The target was a bacterial fluoroacetyl-CoA-specific thioesterase-like domain-containing protein.

Target sequence: MQQNTHLNIDPSLCGKVVRIEENYAEVLLHTTHQMVADERGLVHGGFMFGAADYAAMCAVNDPYVVLGASTSKFVAPVKVGDTVSCMARVVQEKGKKREVAVEAFVDGKLVFEGSFTTFVLDQHVLGE

Starting nanobody, numbered sequentially along the chain: QVQLVESGGGLVQPGGSLRLSCAASGFTFKDSYMTWVRQAPGKGPEWIAVIGKYFSVTRTDSTKGRFTISRDNAKNTLYLQMTSLKPEDTALYYCAKLDYKLFGSDKEYRGPGTQVTVSS

Structure prediction before any mutation:
Amino acid sequence: MQQNTHLNIDPSLCGKVVRIEENYAEVLLHTTHQMVADERGLVHGGFMFGAADYAAMCAVNDPYVVLGASTSKFVAPVKVGDTVSCMARVVQEKGKKREVAVEAFVDGKLVFEGSFTTFVLDQHVLGE
Amino acid sequence: QVQLVESGGGLVQPGGSLRLSCAASGFTFKDSYMTWVRQAPGKGPEWIAVIGKYFSVTRTDSTKGRFTISRDNAKNTLYLQMTSLKPEDTALYYCAKLDYKLFGSDKEYRGPGTQVTVSS
Repeated sequence: MQQNTHLNIDPSLCGKVVRIEENYAEVLLHTTHQMVADERGLVHGGFMFGAADYAAMCAVNDPYVVLGASTSKFVAPVKVGDTVSCMARVVQEKGKKREVAVEAFVDGKLVFEGSFTTFVLDQHVLGE
Repeated sequence: QVQLVESGGGLVQPGGSLRLSCAASGFTFKDSYMTWVRQAPGKGPEWIAVIGKYFSVTRTDSTKGRFTISRDNAKNTLYLQMTSLKPEDTALYYCAKLDYKLFGSDKEYRGPGTQVTVSS
């Protein structure tokens, strides 16, 4: 399925889209030294969130999707060199609102879970 | 109190199929992360797959494409569908609940297991 949103994302910062299907997406984040928070190689949670959000937006896959709110649980640390598999599914649709569940894994171990409240607008959020 | 009871094991010929079931009680099943773990005689435990609220992942390459984890939240039941069974799949199969901890060690609650024996 063709990606119709977030087309200018830098995959080195937010991960690479490896699958898009109806109401579903998968993003793979290869973590690097530019993402570390400290000398021990702990990956900054913002990069984990960024990949999860990117997966959620691609699960909705609308040119005019925007993020309105989220809840995030950082279940385990991610360290430099980890490959994070982010899976996203639209679990509820009401009008313009789409609720997206995201779970992310490193080597089969859960590292992140979140819920993303998104909206499909009639035009670009910055205006036409 | 977490309670898990596996069933559906038995003796099966190579190439056969089995579906294992795990009846769960004592916790909110639909909100839980669950796994199947197997242990053959004289070997360490092997985590087969993990299923979350919305997704599942395979953890072992040797069962990829042959074993499928699933859940029925209405029946509080976890399943493992096994196909193309091989003698090396002979093991005690455990259902387990995973409790992820932000601090300290994750917890794993296992049932007593069900025996699967693949032999001619």

All structures and outcomes here are computed predictions, untested by experiment.

The first trial changed the binder's tyrosine 33 to arginine in CDR1 and tyrosine 54 to asparagine in CDR2. According to the prediction, this made the binder worse at holding the target. Tyr33 had hydrogen-bonded to the target's Glu103 and Glu113, while Tyr54 had rested against its Val91 and Ala101. The variant could not be placed reliably, and neither change could be blamed alone.

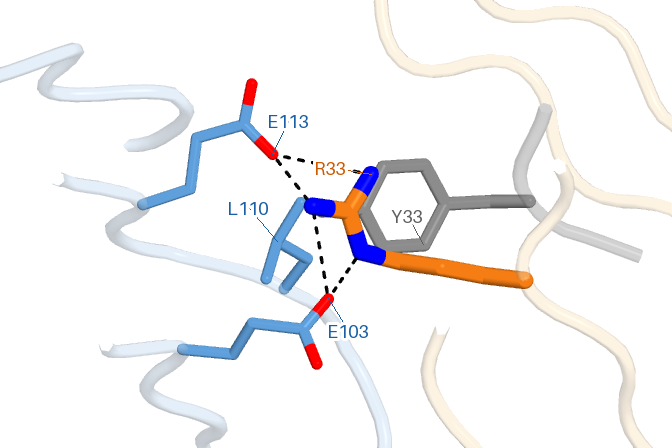
Tyrosine 33 to arginine, with the old side chain gray, the new one orange, and target Glu103, Leu110 and Glu113 blue. These views use one predicted model apiece and draw its polar contacts as dashes; the discussion ignores those that don't recur across predictions.

Next came lysine 53 to histidine in CDR2, and predicted affinity held about level. Histidine lost the salt bridge to target Glu113 but kept the backbone hydrogen bond to Glu103, suggesting that the charge pair was dispensable here. The change was not kept.

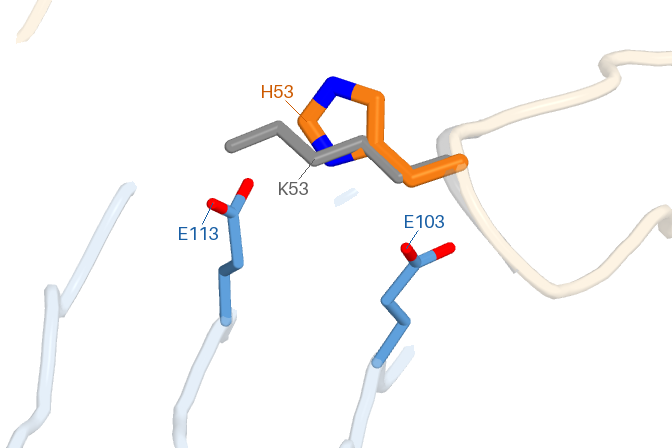
Lysine 53 to histidine, beside target Glu103 and Glu113.

A variant combining valine 57 to serine in CDR2 with tyrosine 100 to methionine in CDR3 was modelled as a severely compromised binder. Val57 had touched the target's Met87, Phe105 and Gly108, and Tyr100 its Val75 and Leu110. Disturbing both greasy patches may have been costly, but no dependable pose emerged to show how.

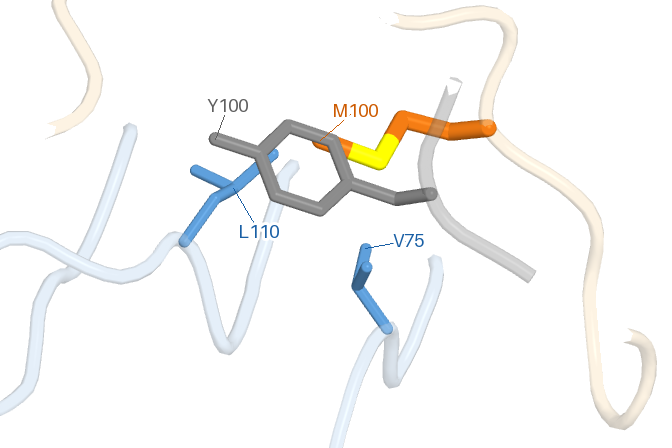
Tyrosine 100 to methionine, near target Val75 and Leu110.

On its own, valine 57 to serine was expected to weaken binding. The small, polar serine made no lasting contact where valine had covered a hydrophobic patch. The loss was milder than with the pair, implying that Met100 had added to the damage.

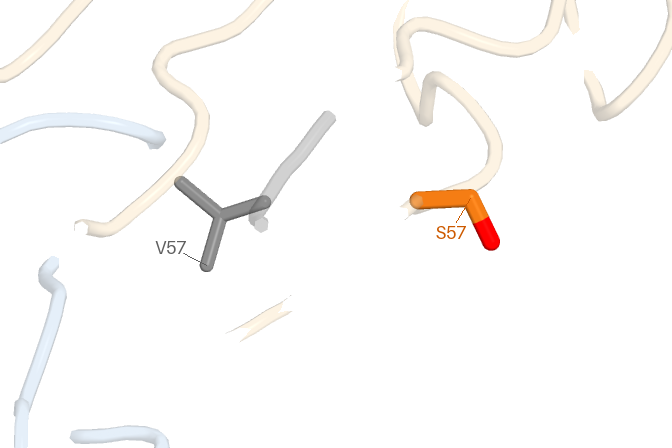
Valine 57 to serine, with the old binder overlaid on the new pose and no target residue near enough to draw.

Changing glycine 52 to glutamate in CDR2, along with tyrosine 100 to asparagine, had essentially no net effect on computed binding. Glu52 gained contact with target Leu110 but brought negative charge close to Glu103 and Glu113, while Asn100 retained only target Val75. Elsewhere, the binder's Trp47 met target Asp107 and Gly108. Gains and losses may have cancelled, and the start remained the best design so far.

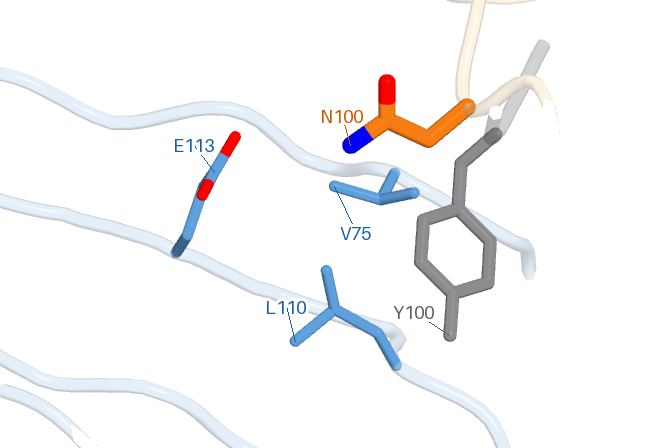
Tyrosine 100 to asparagine, with target Val75, Leu110 and Glu113.

Glycine 52 to aspartate, paired with leucine 102 to valine in CDR3, was predicted to make the binder far worse at holding the target. Both original residues had only grazed the target, and the new pose was uncertain. Repulsion from target Glu103 is a doubtful explanation by itself, since the Glu52 variant had been tolerated.

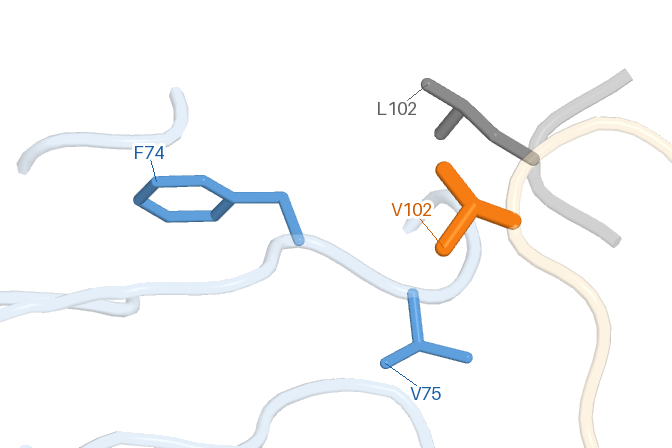
Leucine 102 to valine, near target Phe74 and Val75.

As a result of changing aspartate 106 to tyrosine in CDR3, predicted affinity increased. Tyrosine gave up a salt bridge with target Lys109 and hardly touched that residue. However, the binder's Phe103 and Gly104 now formed backbone-to-backbone hydrogen bonds with target Val75, so the benefit probably came from the loop settling differently. This became the best design so far.

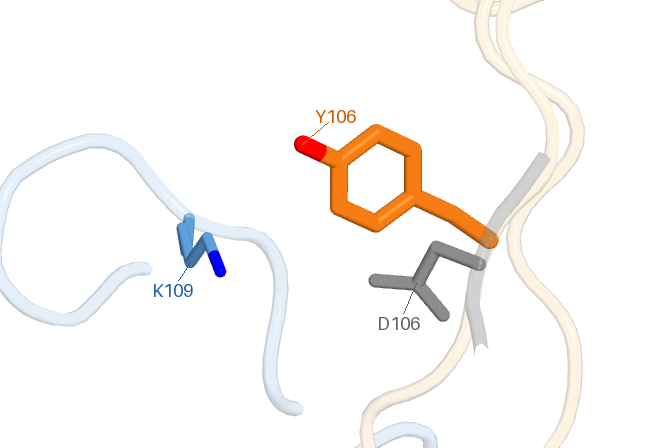
Aspartate 106 to tyrosine, beside target Lys109.

Built on that design, the tyrosine 100 to leucine variant behaved in the model as a much poorer binder. Leucine still lay against target Val75 and Leu110, but the binder's Lys53 lost its salt bridge, and its Val57 and Arg59 left target Gly108. Hydrophobic contact at position 100 was apparently not enough.

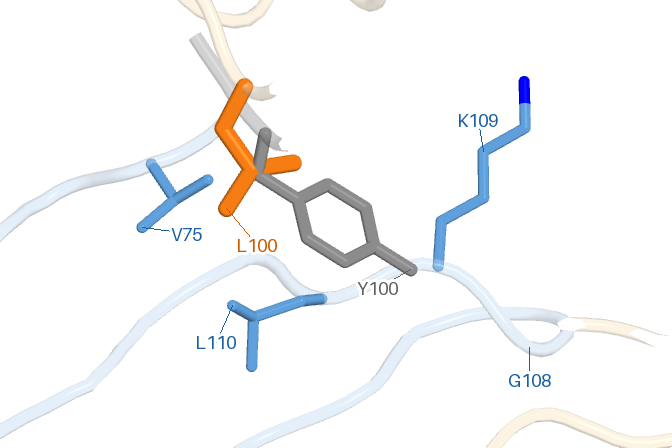
Tyrosine 100 to leucine, with target Val75, Lys109 and Leu110.

Glycine 104 to histidine, in CDR3, was expected to weaken binding. Histidine leaned on target Ala76 and Pro77, but the backbone bond to Val75 disappeared. Glycine can adopt backbone angles that other residues find difficult, which this pairing may require.

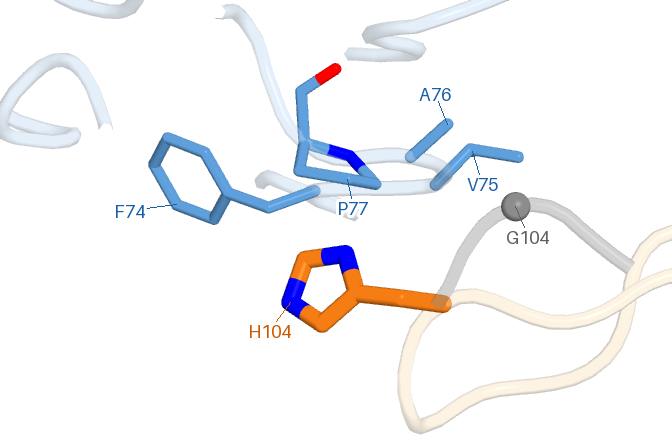
Glycine 104 to histidine, alongside target Phe74 through Pro77.

The next trial changed threonine 58 to glutamine in CDR2 and phenylalanine 103 to tryptophan in CDR3. What followed was a large enhancement of predicted binding. Threonine had made no stable contact, whereas the longer glutamine reached target Phe105 and hydrogen-bonded to the backbone of Gly108. Trp103 preserved the backbone bond to target Val75, and the binder's framework Trp47 gained a hydrogen bond to the backbone of target Asp107. Neither change was tested alone, and both were carried into the new best design so far.

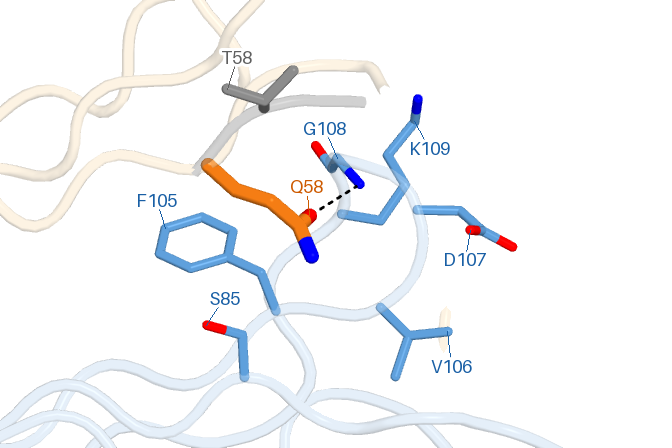
Threonine 58 to glutamine, with the old binder overlaid on the new pose, near target Phe105, Asp107 and Gly108.

According to the prediction, tyrosine 54 to serine left the binder far worse at holding the target. Serine kept the backbone hydrogen bond to target Glu103 but lost the one to Arg89, along with the contacts on Val91 and Ala101. It was probably too small to cover these hydrophobic strand residues as the ring had.

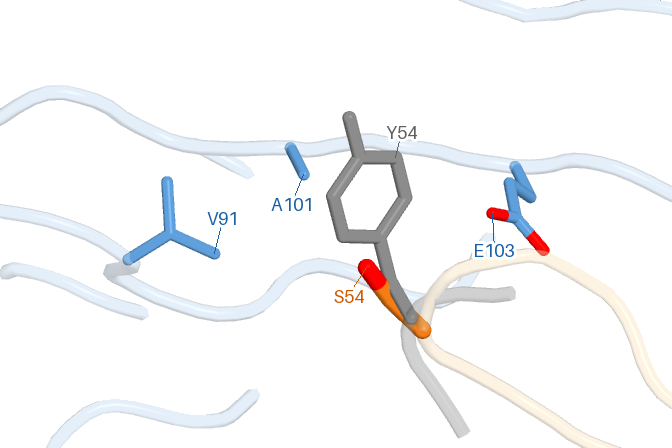
Tyrosine 54 to serine, with target Val91, Ala101 and Glu103.

With lysine 53 to glutamine, computed affinity fell sharply. Both the salt bridge to target Glu113 and the backbone bond to Glu103 vanished. Histidine had kept the latter and been tolerated, albeit in an earlier design, so the backbone bond may have mattered more than the charge.

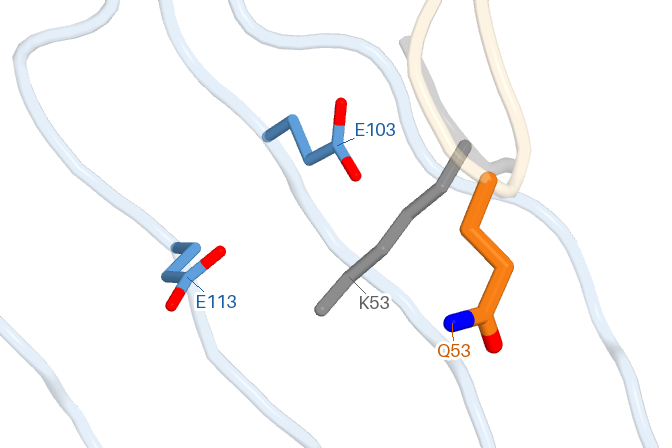
Lysine 53 to glutamine, beside target Glu103 and Glu113.

The glutamine 58 to histidine variant was modelled as a compromised binder. Histidine retained the contact with target Phe105 and the hydrogen bond to Gly108, and also touched Asp107. These contacts did not explain the decline.

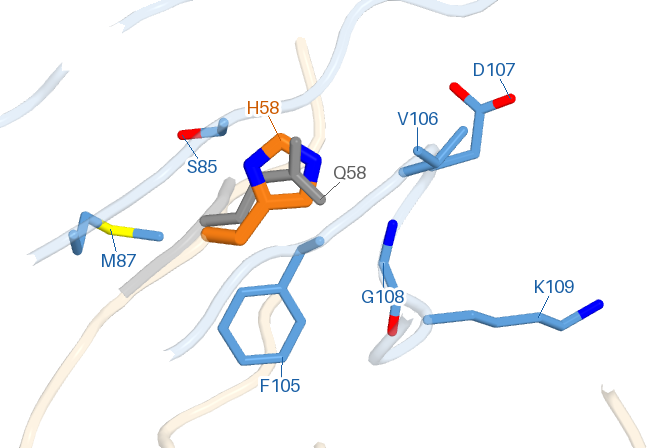
Glutamine 58 to histidine, near target Phe105, Asp107 and Gly108.

Lysine 53 to asparagine was expected to weaken binding greatly. The short amide made no lasting target contact, the pose shifted, and the binder's Trp47 let go of target Asp107. As with glutamine, the backbone bond to target Glu103 was gone, consistent with a role in seating CDR2.

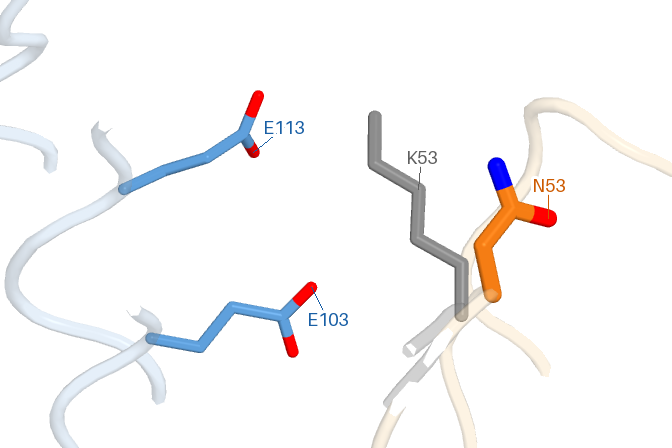
Lysine 53 to asparagine, with target Glu103 and Glu113.

Another trial changed glycine 104 to tryptophan, and severe impairment of predicted binding followed. Like histidine, the large ring met target Ala76 and Pro77 while the backbone bond to Val75 was lost, apparently a poor exchange.

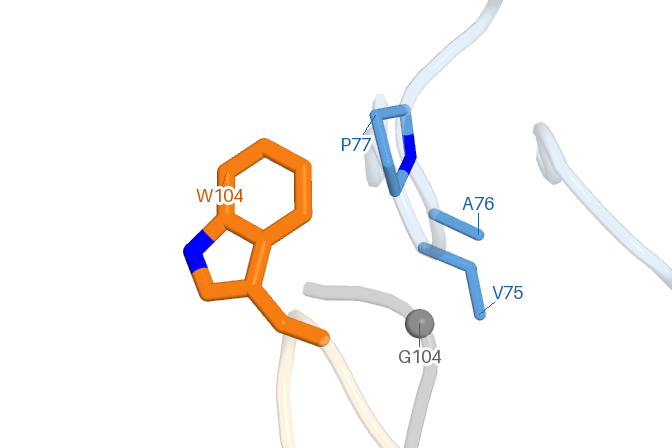
Glycine 104 to tryptophan, beside target Val75, Ala76 and Pro77.

Together, tyrosine 100 to phenylalanine and lysine 101 to valine in CDR3 loosened the binder's predicted hold. Phe100 kept the contacts with target Val75, Lys109 and Leu110 but, lacking a hydroxyl, lost the hydrogen bond that Tyr100 by now made to the Leu110 backbone. Position 101 only brushed target Val75 either way. The missing hydroxyl was a plausible cause, though it was not isolated.

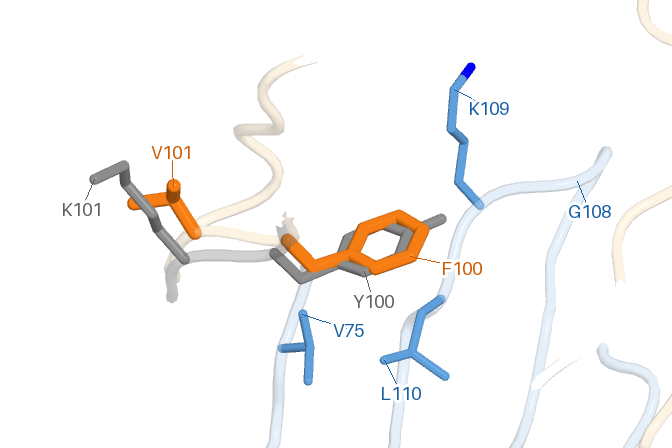
Tyrosine 100 to phenylalanine and lysine 101 to valine, with target Val75, Lys109 and Leu110.

As a result of glycine 104 to tyrosine, modelled affinity decreased steeply. The ring lay against target Val75, Ala76 and Pro77, but the backbone bond was again missing. A new hydrogen bond from the binder's Tyr106 to target Lys109 evidently did not compensate.

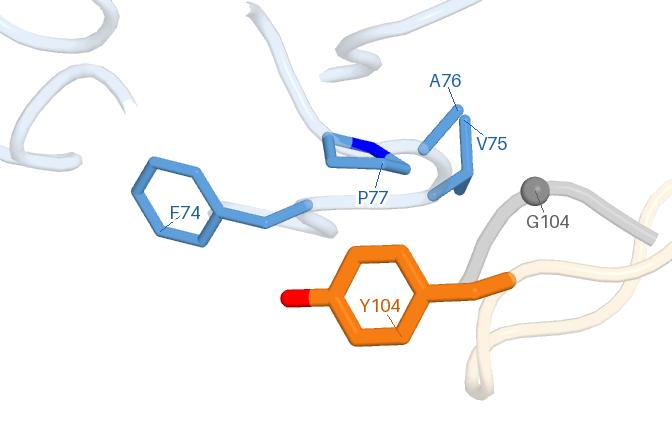
Glycine 104 to tyrosine, alongside target Phe74 through Pro77.

A variant with tryptophan 103 to lysine and glycine 104 to methionine behaved in the prediction as a much weaker binder. Lys103 merely grazed target Val75, Met104 rested on target Pro77, and both positions lost their backbone bonds to Val75. This fitted the other Gly104 replacements, although either change could have contributed.

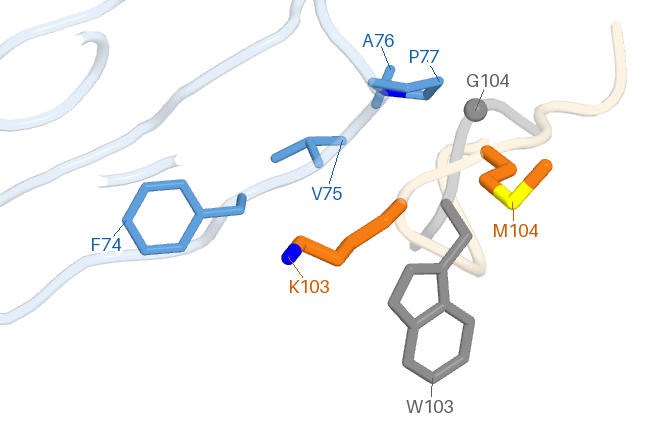
Tryptophan 103 to lysine and glycine 104 to methionine, near target Phe74 through Pro77.

The best design overall combined aspartate 106 to tyrosine, threonine 58 to glutamine and phenylalanine 103 to tryptophan. It was predicted to bind far better than the start, with a confidently modelled interface.

Final sequence: QVQLVESGGGLVQPGGSLRLSCAASGFTFKDSYMTWVRQAPGKGPEWIAVIGKYFSVQRTDSTKGRFTISRDNAKNTLYLQMTSLKPEDTALYYCAKLDYKLWGSYKEYRGPGTQVTVSS

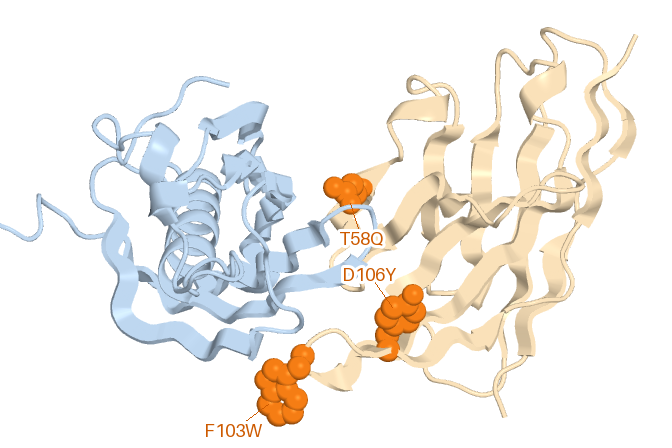
The whole final complex, with the target pale blue, the binder pale orange and the side chains that differ from the start as orange spheres.

For this target, the predictions favor a binder that covers the hydrophobic strand residues and hydrogen-bonds to exposed backbone. Around the target's Glu103 and Glu113, that means a hydrogen-bonding ring at binder position 33 and a residue at 53 that preserves the backbone bond, as lysine did. Beside them, the binder's Tyr54 supplies a broad ring over target Val91 and Ala101. The binder's Trp47, Gln58 and Tyr100 each combine surface contact with a polar group that reaches the target backbone, at Asp107, Gly108 and Leu110 respectively. In CDR3, the favored arrangement pairs the backbones of Trp103 and Gly104 with target Val75, with tyrosine preferred over aspartate at 106.

The predictions argue against bulky side chains at binder position 104, serine at 54 or 57, amides at 53, histidine at 58 and leucine at 100. They generally favor preserving backbone hydrogen bonds over keeping a salt bridge or adding side-chain contact.